Side-chain changes in a nanobody modelled against a putative gamma-glutamylcyclotransferase

The starting design was a nanobody positioned against a putative gamma-glutamylcyclotransferase from Christiangramia, possibly one domain of the protein. All structures and effects on binding described here were predicted computationally, not measured in a laboratory.

Target sequence: MENLFVYGTLRDEKIRQNIFGRRIKGREDLLAGYEKYSIRIPDNSSGNFYPAIRPSKKEKSTVKGMVLRLKEEELSMADSYEGNSYFREKLKLQSGIIAWAYIGKK

Starting design: QVKLQESGGGLVQPGGSLRLSCASSVPLSEFITFGWYRQAPGKQRELVAGIDFDGLTAYADSVKGRFTISRDDAKNTVFLQMNSLTTEDTAVYYCNAGDPYGRGSRSYWGQGTQVTVSS

Backbone model:
Amino acid sequence: MENLFVYGTLRDEKIRQNIFGRRIKGREDLLAGYEKYSIRIPDNSSGNFYPAIRPSKKEKSTVKGMVLRLKEEELSMADSYEGNSYFREKLKLQSGIIAWAYIGKK
Amino acid sequence: QVKLQESGGGLVQPGGSLRLSCASSVPLSEFITFGWYRQAPGKQRELVAGIDFDGLTAYADSVKGRFTISRDDAKNTVFLQMNSLTTEDTAVYYCNAGDPYGRGSRSYWGQGTQVTVSS
């Protein structure tokens, strides 16, 4: 089982059901030392703005999100869903949980 | 069914202000993102401003500093405050809830409200 911290569209239970094929409840948590910003993903014409995170210069900056407990194969499904605009890293959350999080490439 | 209803459009002089509202028939918490889009005659619909569930905003370059998106979860309403309007802001403005470009959630559109900036 792997922990994944999500702060964007994977917070939506319907999206999780579509991607993982099961109900997955999340647990609210915070990521300190990061800031949320908007990126455009060139995946479909006019595009929308999507959230990403990066290390913050302000030590007290936090990102709100939730932790999902995923099987290894489900983590791979999340990688495919998030696509090429993100990479993931293991980070320590404010709760003390170690979880993967998707980081914006730019 | 989820319904979005825009209001607040109309005719305004250059330099004027309007405030658009998008009333949702369901709590705003049902959606991760909201956006305002606009379409002028003969042009493609473009994103104007977006706001996510925890208040992260984004703006098209053409409206930065003049427009402000906001949300009031208690009223199930998203707003677009439009200041310093020019004739180039003339368009039908649409509210969208969700992700209109297919990242796995449903998206819903309002019917649009006309904004006309003219002397």

Residues are numbered sequentially, without an antibody scheme. The binder's CDR2 loop lay across the target's strands: D52 and D54 formed salt bridges with target K36, L56 covered K36, Y37, S38 and P51, and A58 met F49. Binder I32 and F53 rested on the target's helical T9 and R11, while framework Y37 and L47 reached target N48 and F49. In CDR3, R103 engaged target Y50, Y81 and E82, and R106 sat near the like-charged target K14.

1. With I32→P + T57→K, in CDR1 and CDR2, the modelled interface improved, and both changes were kept. Proline preserved the contact with target T9, lysine merely grazed target S38 as threonine had, and binder R103 lost its salt bridge to target E82. These contacts did not explain the gain, although proline may have stiffened the loop.

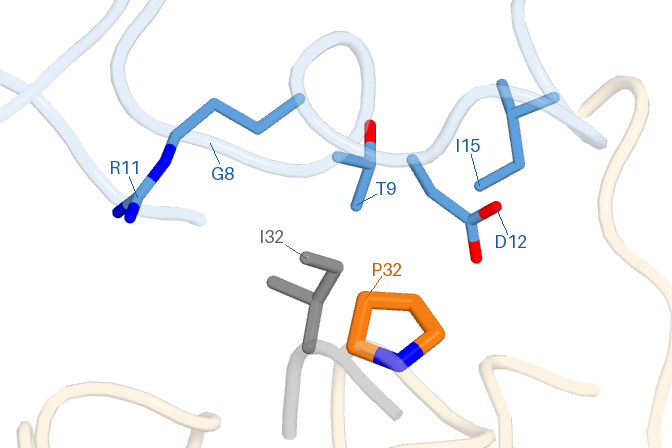
I32→P beside target T9, R11, D12 and I15, with the old side chain gray, the new one orange and target residues blue. Dashes in these pictures mark polar contacts in a single prediction; only those that persist from model to model count as bonds in the text.

2. F53→Y + D99→N, in CDR2 and CDR3, scored below the best design so far and was dropped. Tyrosine's hydroxyl added a hydrogen bond to target R11, but N99 traded the aspartate's hydrogen bond with target N48 for contact with I15. Placing a polar amide against a hydrophobic side chain may have been a poor exchange.

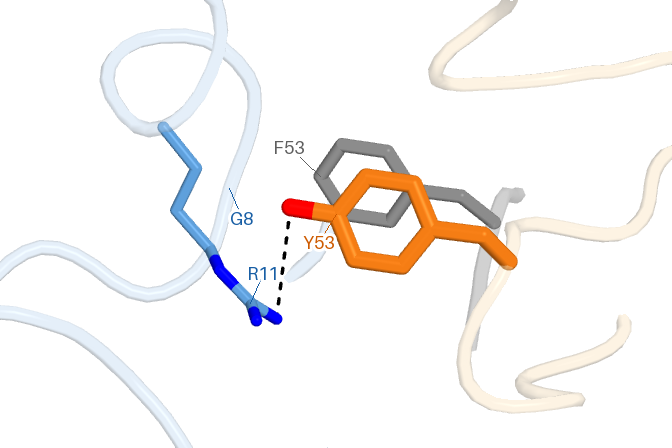
F53→Y with target G8 and R11.

3. The CDR3 pair Y101→R + R103→Y left the modelled interface essentially unchanged and was not kept. Position 101 moved from target N48 to Y50 and Y81, forming a salt bridge with E82. Y103 still lay against target Y81 but lacked the arginine's hydrogen bonds to the backbone of S80 and Y81. One arginine plausibly compensated for the other.

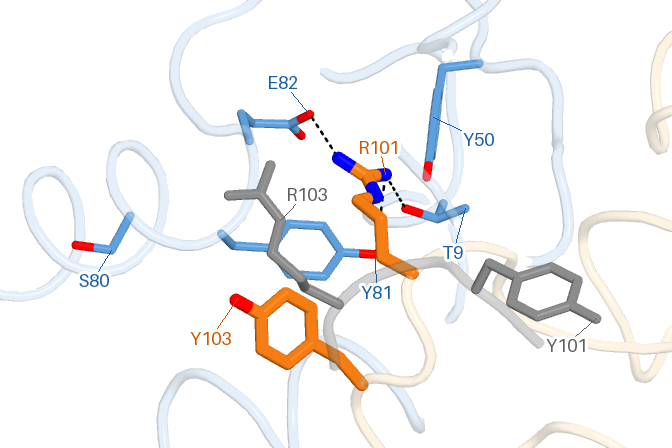
Y101→R + R103→Y near target Y50, S80, Y81 and E82, with the old binder superimposed.

4. Y101→F + G104→E, also in CDR3, scored level with the best design so far and was set aside. F101 replaced contact with target N48 by a backbone hydrogen bond to Y50, while E104 lost glycine's backbone bond to target N18. Gain and loss may have cancelled.

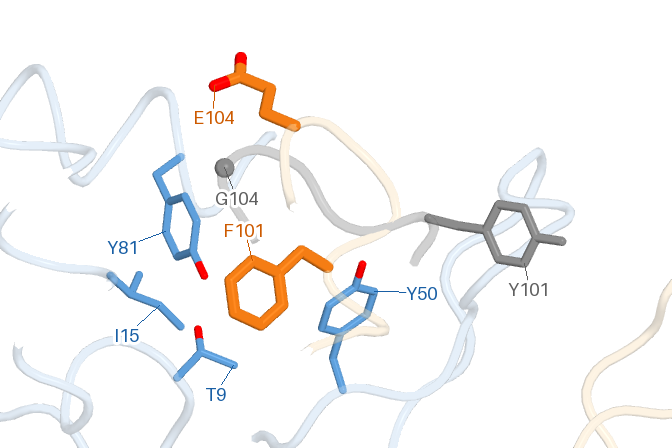
Y101→F + G104→E near target I15, Y50 and Y81, with the old binder superimposed.

5. A58→G + Y101→R, in CDR2 and CDR3, was predicted to stabilize the complex and was carried forward. The binder shifted: G58 only skimmed target S38 and F49, and R101 left target N48 for N18, bonding to it through the backbone. Binder Y37, L47 and R103 gained contacts with target G47, R40 and I41, respectively, while the P32 contact with target T9 and the D52 bridge to target K36 disappeared. Removing a methyl group may have allowed this reseating, though neither change was tested alone.

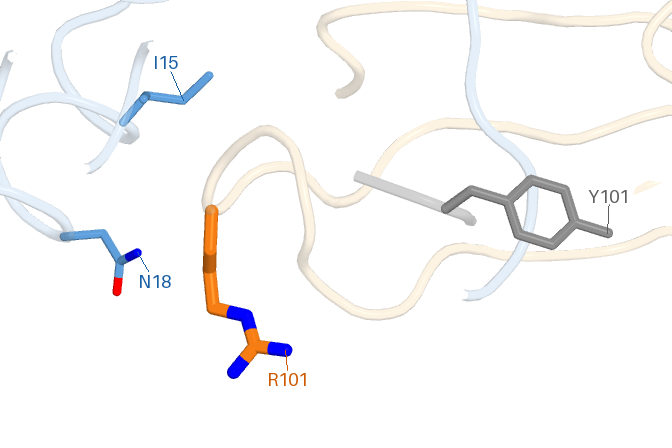
Y101→R with target I15 and N18, with the old binder superimposed.

6. The modelled interface deteriorated with T33→S + S105→T, in CDR1 and CDR3, and both were discarded. T33 had leaned on target Y50; serine, lacking its methyl, hydrogen-bonded to N48 instead. Position 105 made no lasting contact either way. As the pose shifted, binder R101 left target N18 and R103 left I41, losses the new bond apparently could not offset.

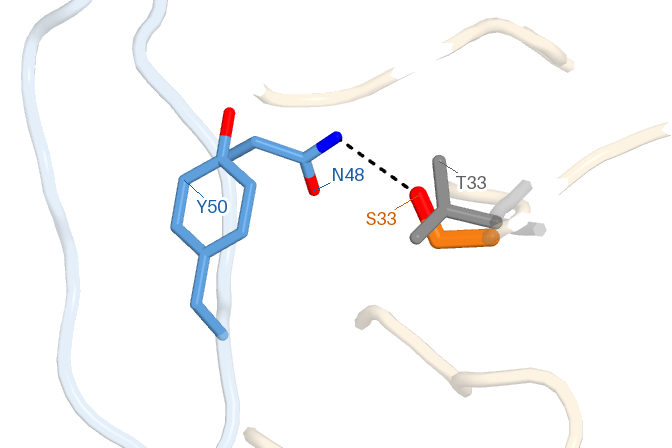
T33→S with target N48 and Y50.

7. D54→E + R103→K, in CDR2 and CDR3, scored far below the best design so far and was dropped. Glutamate retained the salt bridges to target R11 and K36. Lysine, however, kept none of the arginine's contacts with target I41, Y50, Y81 and E82. That loss was the likelier cause: lysine matches arginine's charge but lacks its flat guanidinium group, which can both stack and donate several hydrogen bonds.

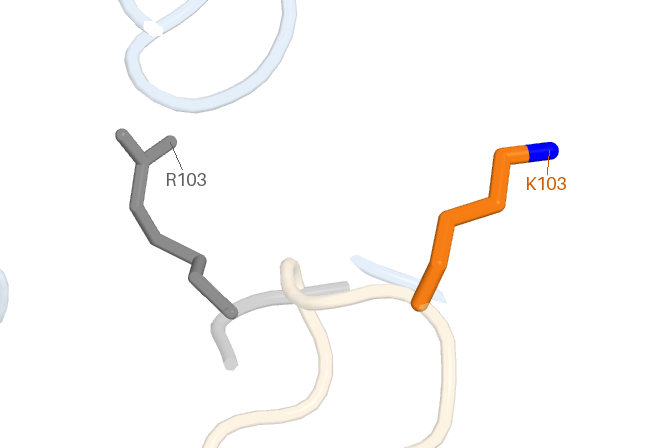
R103→K with the old binder superimposed and no target residue near enough to draw.

8. G50→S + G58→N, both in CDR2, was predicted to destabilize the complex greatly and was rejected. N58 hydrogen-bonded to target S38 and met F49, whereas S50 lost glycine's faint contact with target N48 and F49. The binder shifted, regaining the D52 bridge to target K36 but pulling its framework Y37 off target S46 and G47. Added bulk may have prevented a close fit against the strands.

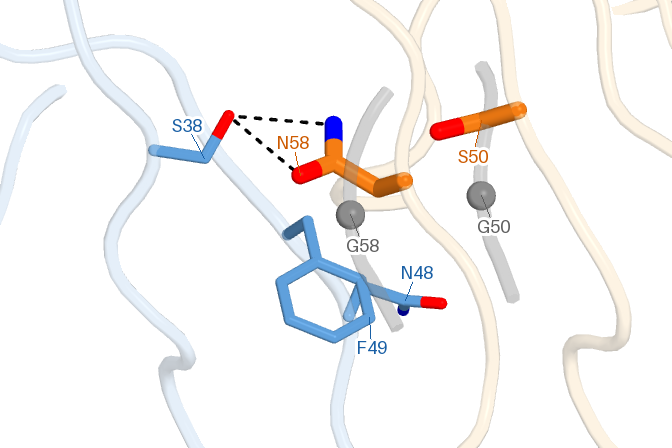
G50→S + G58→N with target S38, N48 and F49.

9. With S29→W + G102→W, in CDR1 and CDR3, the modelled interface deteriorated, so neither was kept. W29 only brushed target D12. W102 spread over target N18, I19 and Y81, where glycine had made little contact, but binder R101 lost target N18 and R103 lost I41. The large ring seemed to gain its contacts at its neighbours' expense.

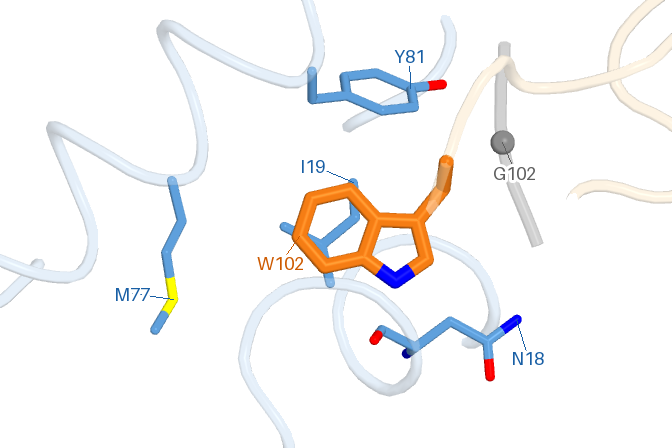
G102→W among target N18, I19, M77 and Y81, with the old binder superimposed.

10. S29→A + K57→L, in CDR1 and CDR2, scored below the best design so far and was discarded. Alanine lost a marginal contact with target K14, and L57 gained a backbone hydrogen bond to target S38. The contacts offered no clear explanation.

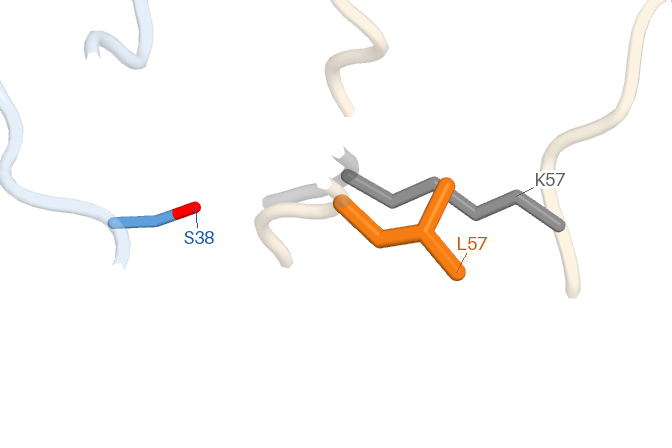
K57→L beside target S38.

11. The CDR2 pair D52→T + G58→A was predicted to destabilize the complex severely and was dropped. D52 had lightly contacted target P51, and G58 target S38 and F49. The variant could not be placed reliably on the target, so no new contacts could be read. Alanine had been accommodated in the starting design, but perhaps no longer suited the shifted pose or the accompanying threonine.

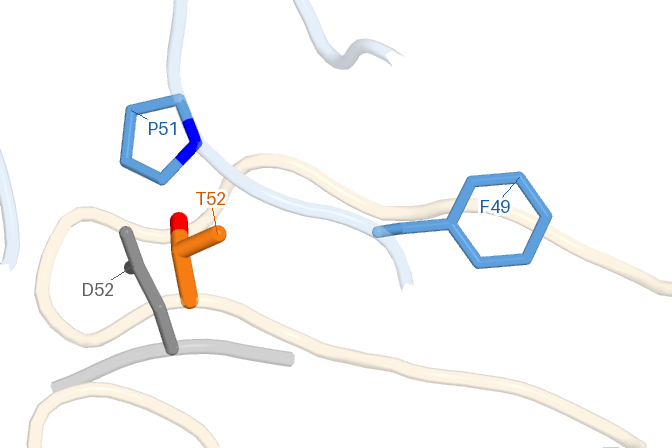
D52→T with target F49 and P51.

12. P32→I + P100→I, in CDR1 and CDR3, scored below the best design so far and was not adopted. I32 extended its contact from target I15 to T9 and D12, and I100 settled against target I15 and N18. Binder R101 moved from target N18 to Y50, Y81 and E82, while R103 lost target I41. The extra contacts brought no benefit, possibly because removing two prolines loosened the loops.

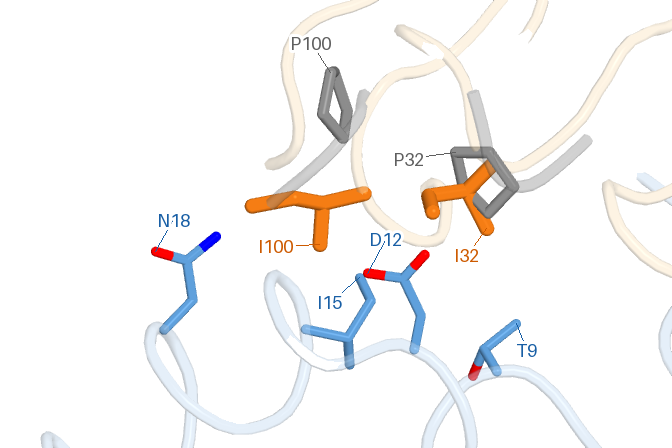
P32→I + P100→I with target T9, D12, I15 and N18.

13. The modelled interface deteriorated under F53→W + D54→Y, in CDR2, and both were dropped. In a shifted pose, position 53 moved from target G8 to R11 and D12, and binder R101 again left target N18. Y54 hydrogen-bonded to target R11, but the aspartate's salt bridges to R11 and K36 were gone. A neutral ring probably suited this basic patch less well than a carboxylate.

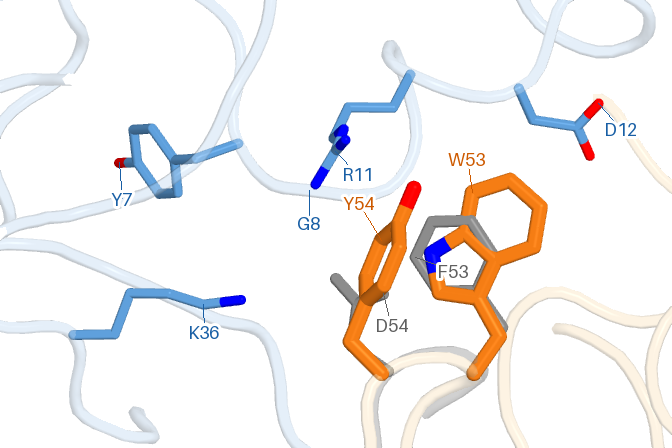
F53→W + D54→Y with target G8, R11, D12 and K36.

14. P32→N + D52→F, in CDR1 and CDR2, scored above the best design so far and replaced it. N32 exchanged contact with target I15 for a hydrogen bond to D12. Whereas D52 had only grazed target P51, phenylalanine lay against G8, T9 and P51, plausibly covering a surface better suited to a ring than a charge. The gain came although binder D54 lost its bridge to target R11 and binder D99 approached the like-charged target D12.

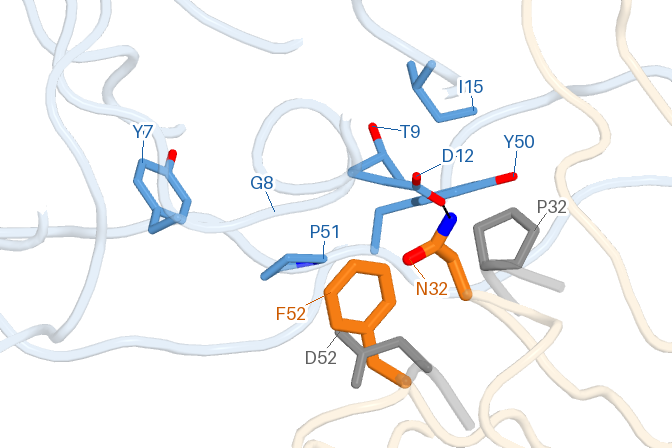
P32→N + D52→F with target G8, T9, D12, I15 and P51.

15. P100→F + R106→Y, in CDR3, was predicted to destabilize the complex and was discarded. F100 gave up proline's contact with target D43 for a backbone hydrogen bond to Y50. Neither residue at 106 engaged the target consistently. Proline's hold on the loop's shape may have mattered more than the new bond.

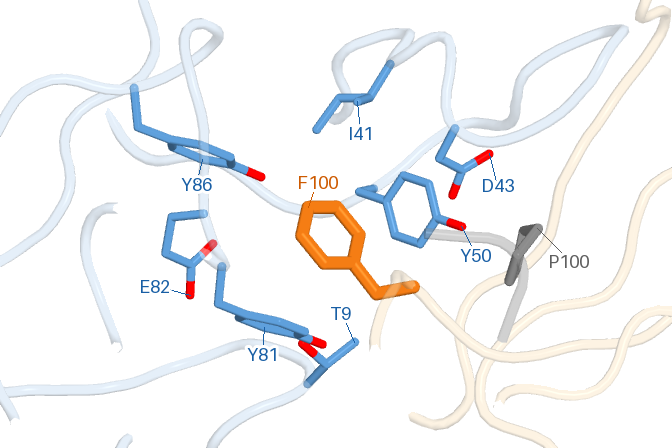
P100→F near target I41, D43, Y50 and Y81, with the old binder superimposed.

16. With S105→T + R106→Y, in CDR3, the modelled interface deteriorated, and the variant was dropped. Threonine lost serine's hydrogen bond to target N44, and position 106 remained unengaged. Binder D99 no longer lay near target D12, but relieving that repulsion apparently did not compensate.

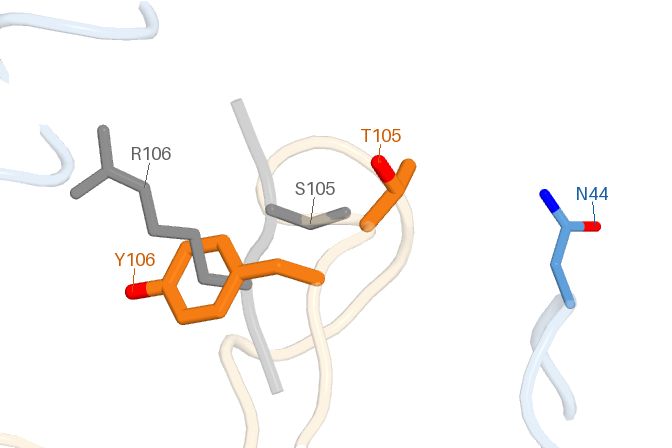
S105→T + R106→Y with target N44.

17. The CDR3 combination P100→F + S105→T scored below the best design so far and was rejected. F100 moved from target D43 to Y81, and T105 again lacked the bond to target N44, although framework R45 gained one to target S46. Both changes had now fared poorly with different partners, suggesting a preference for proline and serine without isolating either.

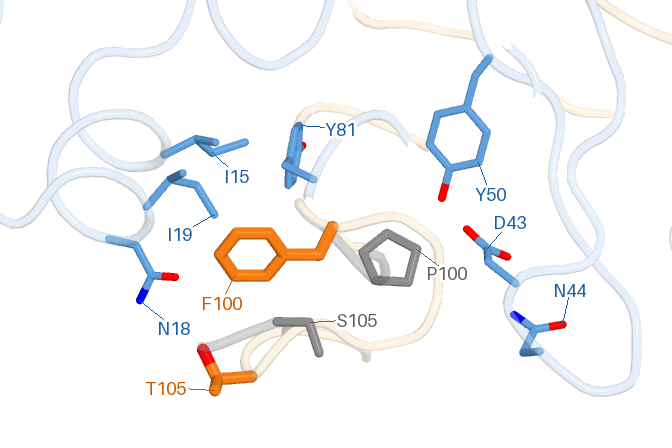
P100→F + S105→T near target D43, N44, Y50 and Y81.

18. G35→N + F52→I, in CDR1 and CDR2, was predicted to destabilize the complex markedly and was not kept. N35 and framework Y37 both gained hydrogen bonds to target N48. Isoleucine contacted target Y50 and P51 but not G8 or T9, as phenylalanine had. Its shorter reach may have been costly, though crowding at position 35 could also have contributed.

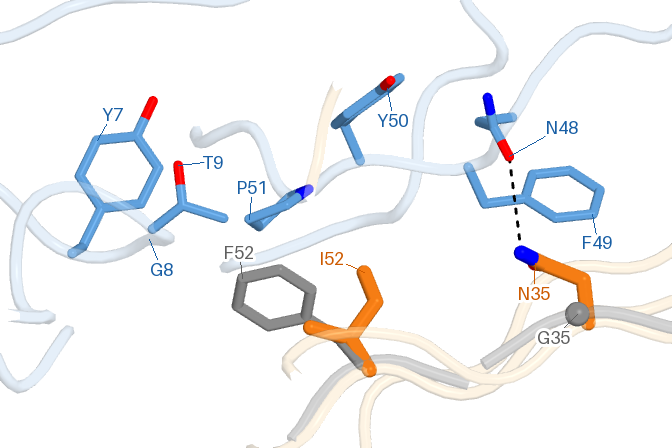
G35→N + F52→I with target G8, T9, N48, Y50 and P51.

Variant 14 was the best overall, differing from the start by I32→N + D52→F + T57→K + A58→G + Y101→R. It scored far above the starting design, and its interface was predicted with moderate confidence.

Final design: QVKLQESGGGLVQPGGSLRLSCASSVPLSEFNTFGWYRQAPGKQRELVAGIFFDGLKGYADSVKGRFTISRDDAKNTVFLQMNSLTTEDTAVYYCNAGDPRGRGSRSYWGQGTQVTVSS

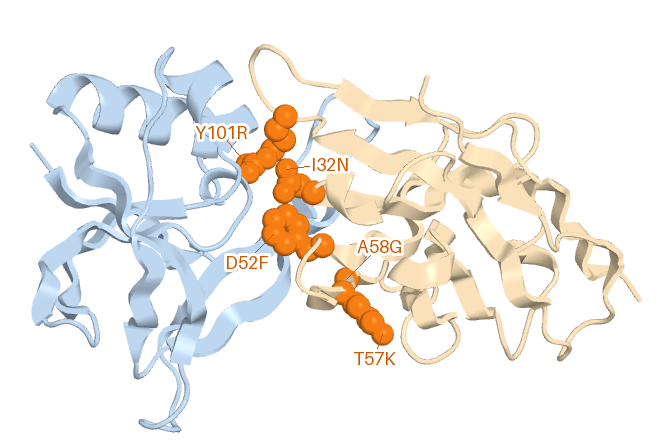
The final complex, with the target pale blue, the binder pale orange and side chains differing from the start as orange spheres.

The predictions favored a CDR2 fitted closely to the target's strands: an aromatic ring at 52 spanning target G8, T9 and P51, an acid at 54 facing target K36, leucine at 56 covering target K36 to S38 and P51, and glycine at 58. In CDR1, they favored a polar amide at 32 for target D12 and threonine at 33 against target Y50. Framework Y37, L47 and W109 supported these loops by meeting target R40 and the stretch from S45 to F49.

In CDR3, they favored an arginine able to reach target I41, Y50, Y81 and E82, a role that passed from position 103 to 101, together with P100 and S105 beside target D43 and N44. Because changes came in pairs, each preference remained an inference. The predictions argued against swapping that arginine for lysine, removing the acid at 54, replacing the ring at 52 with a branched chain, or enlarging the glycines at 35, 50, 58 and 102, even where doing so added contacts.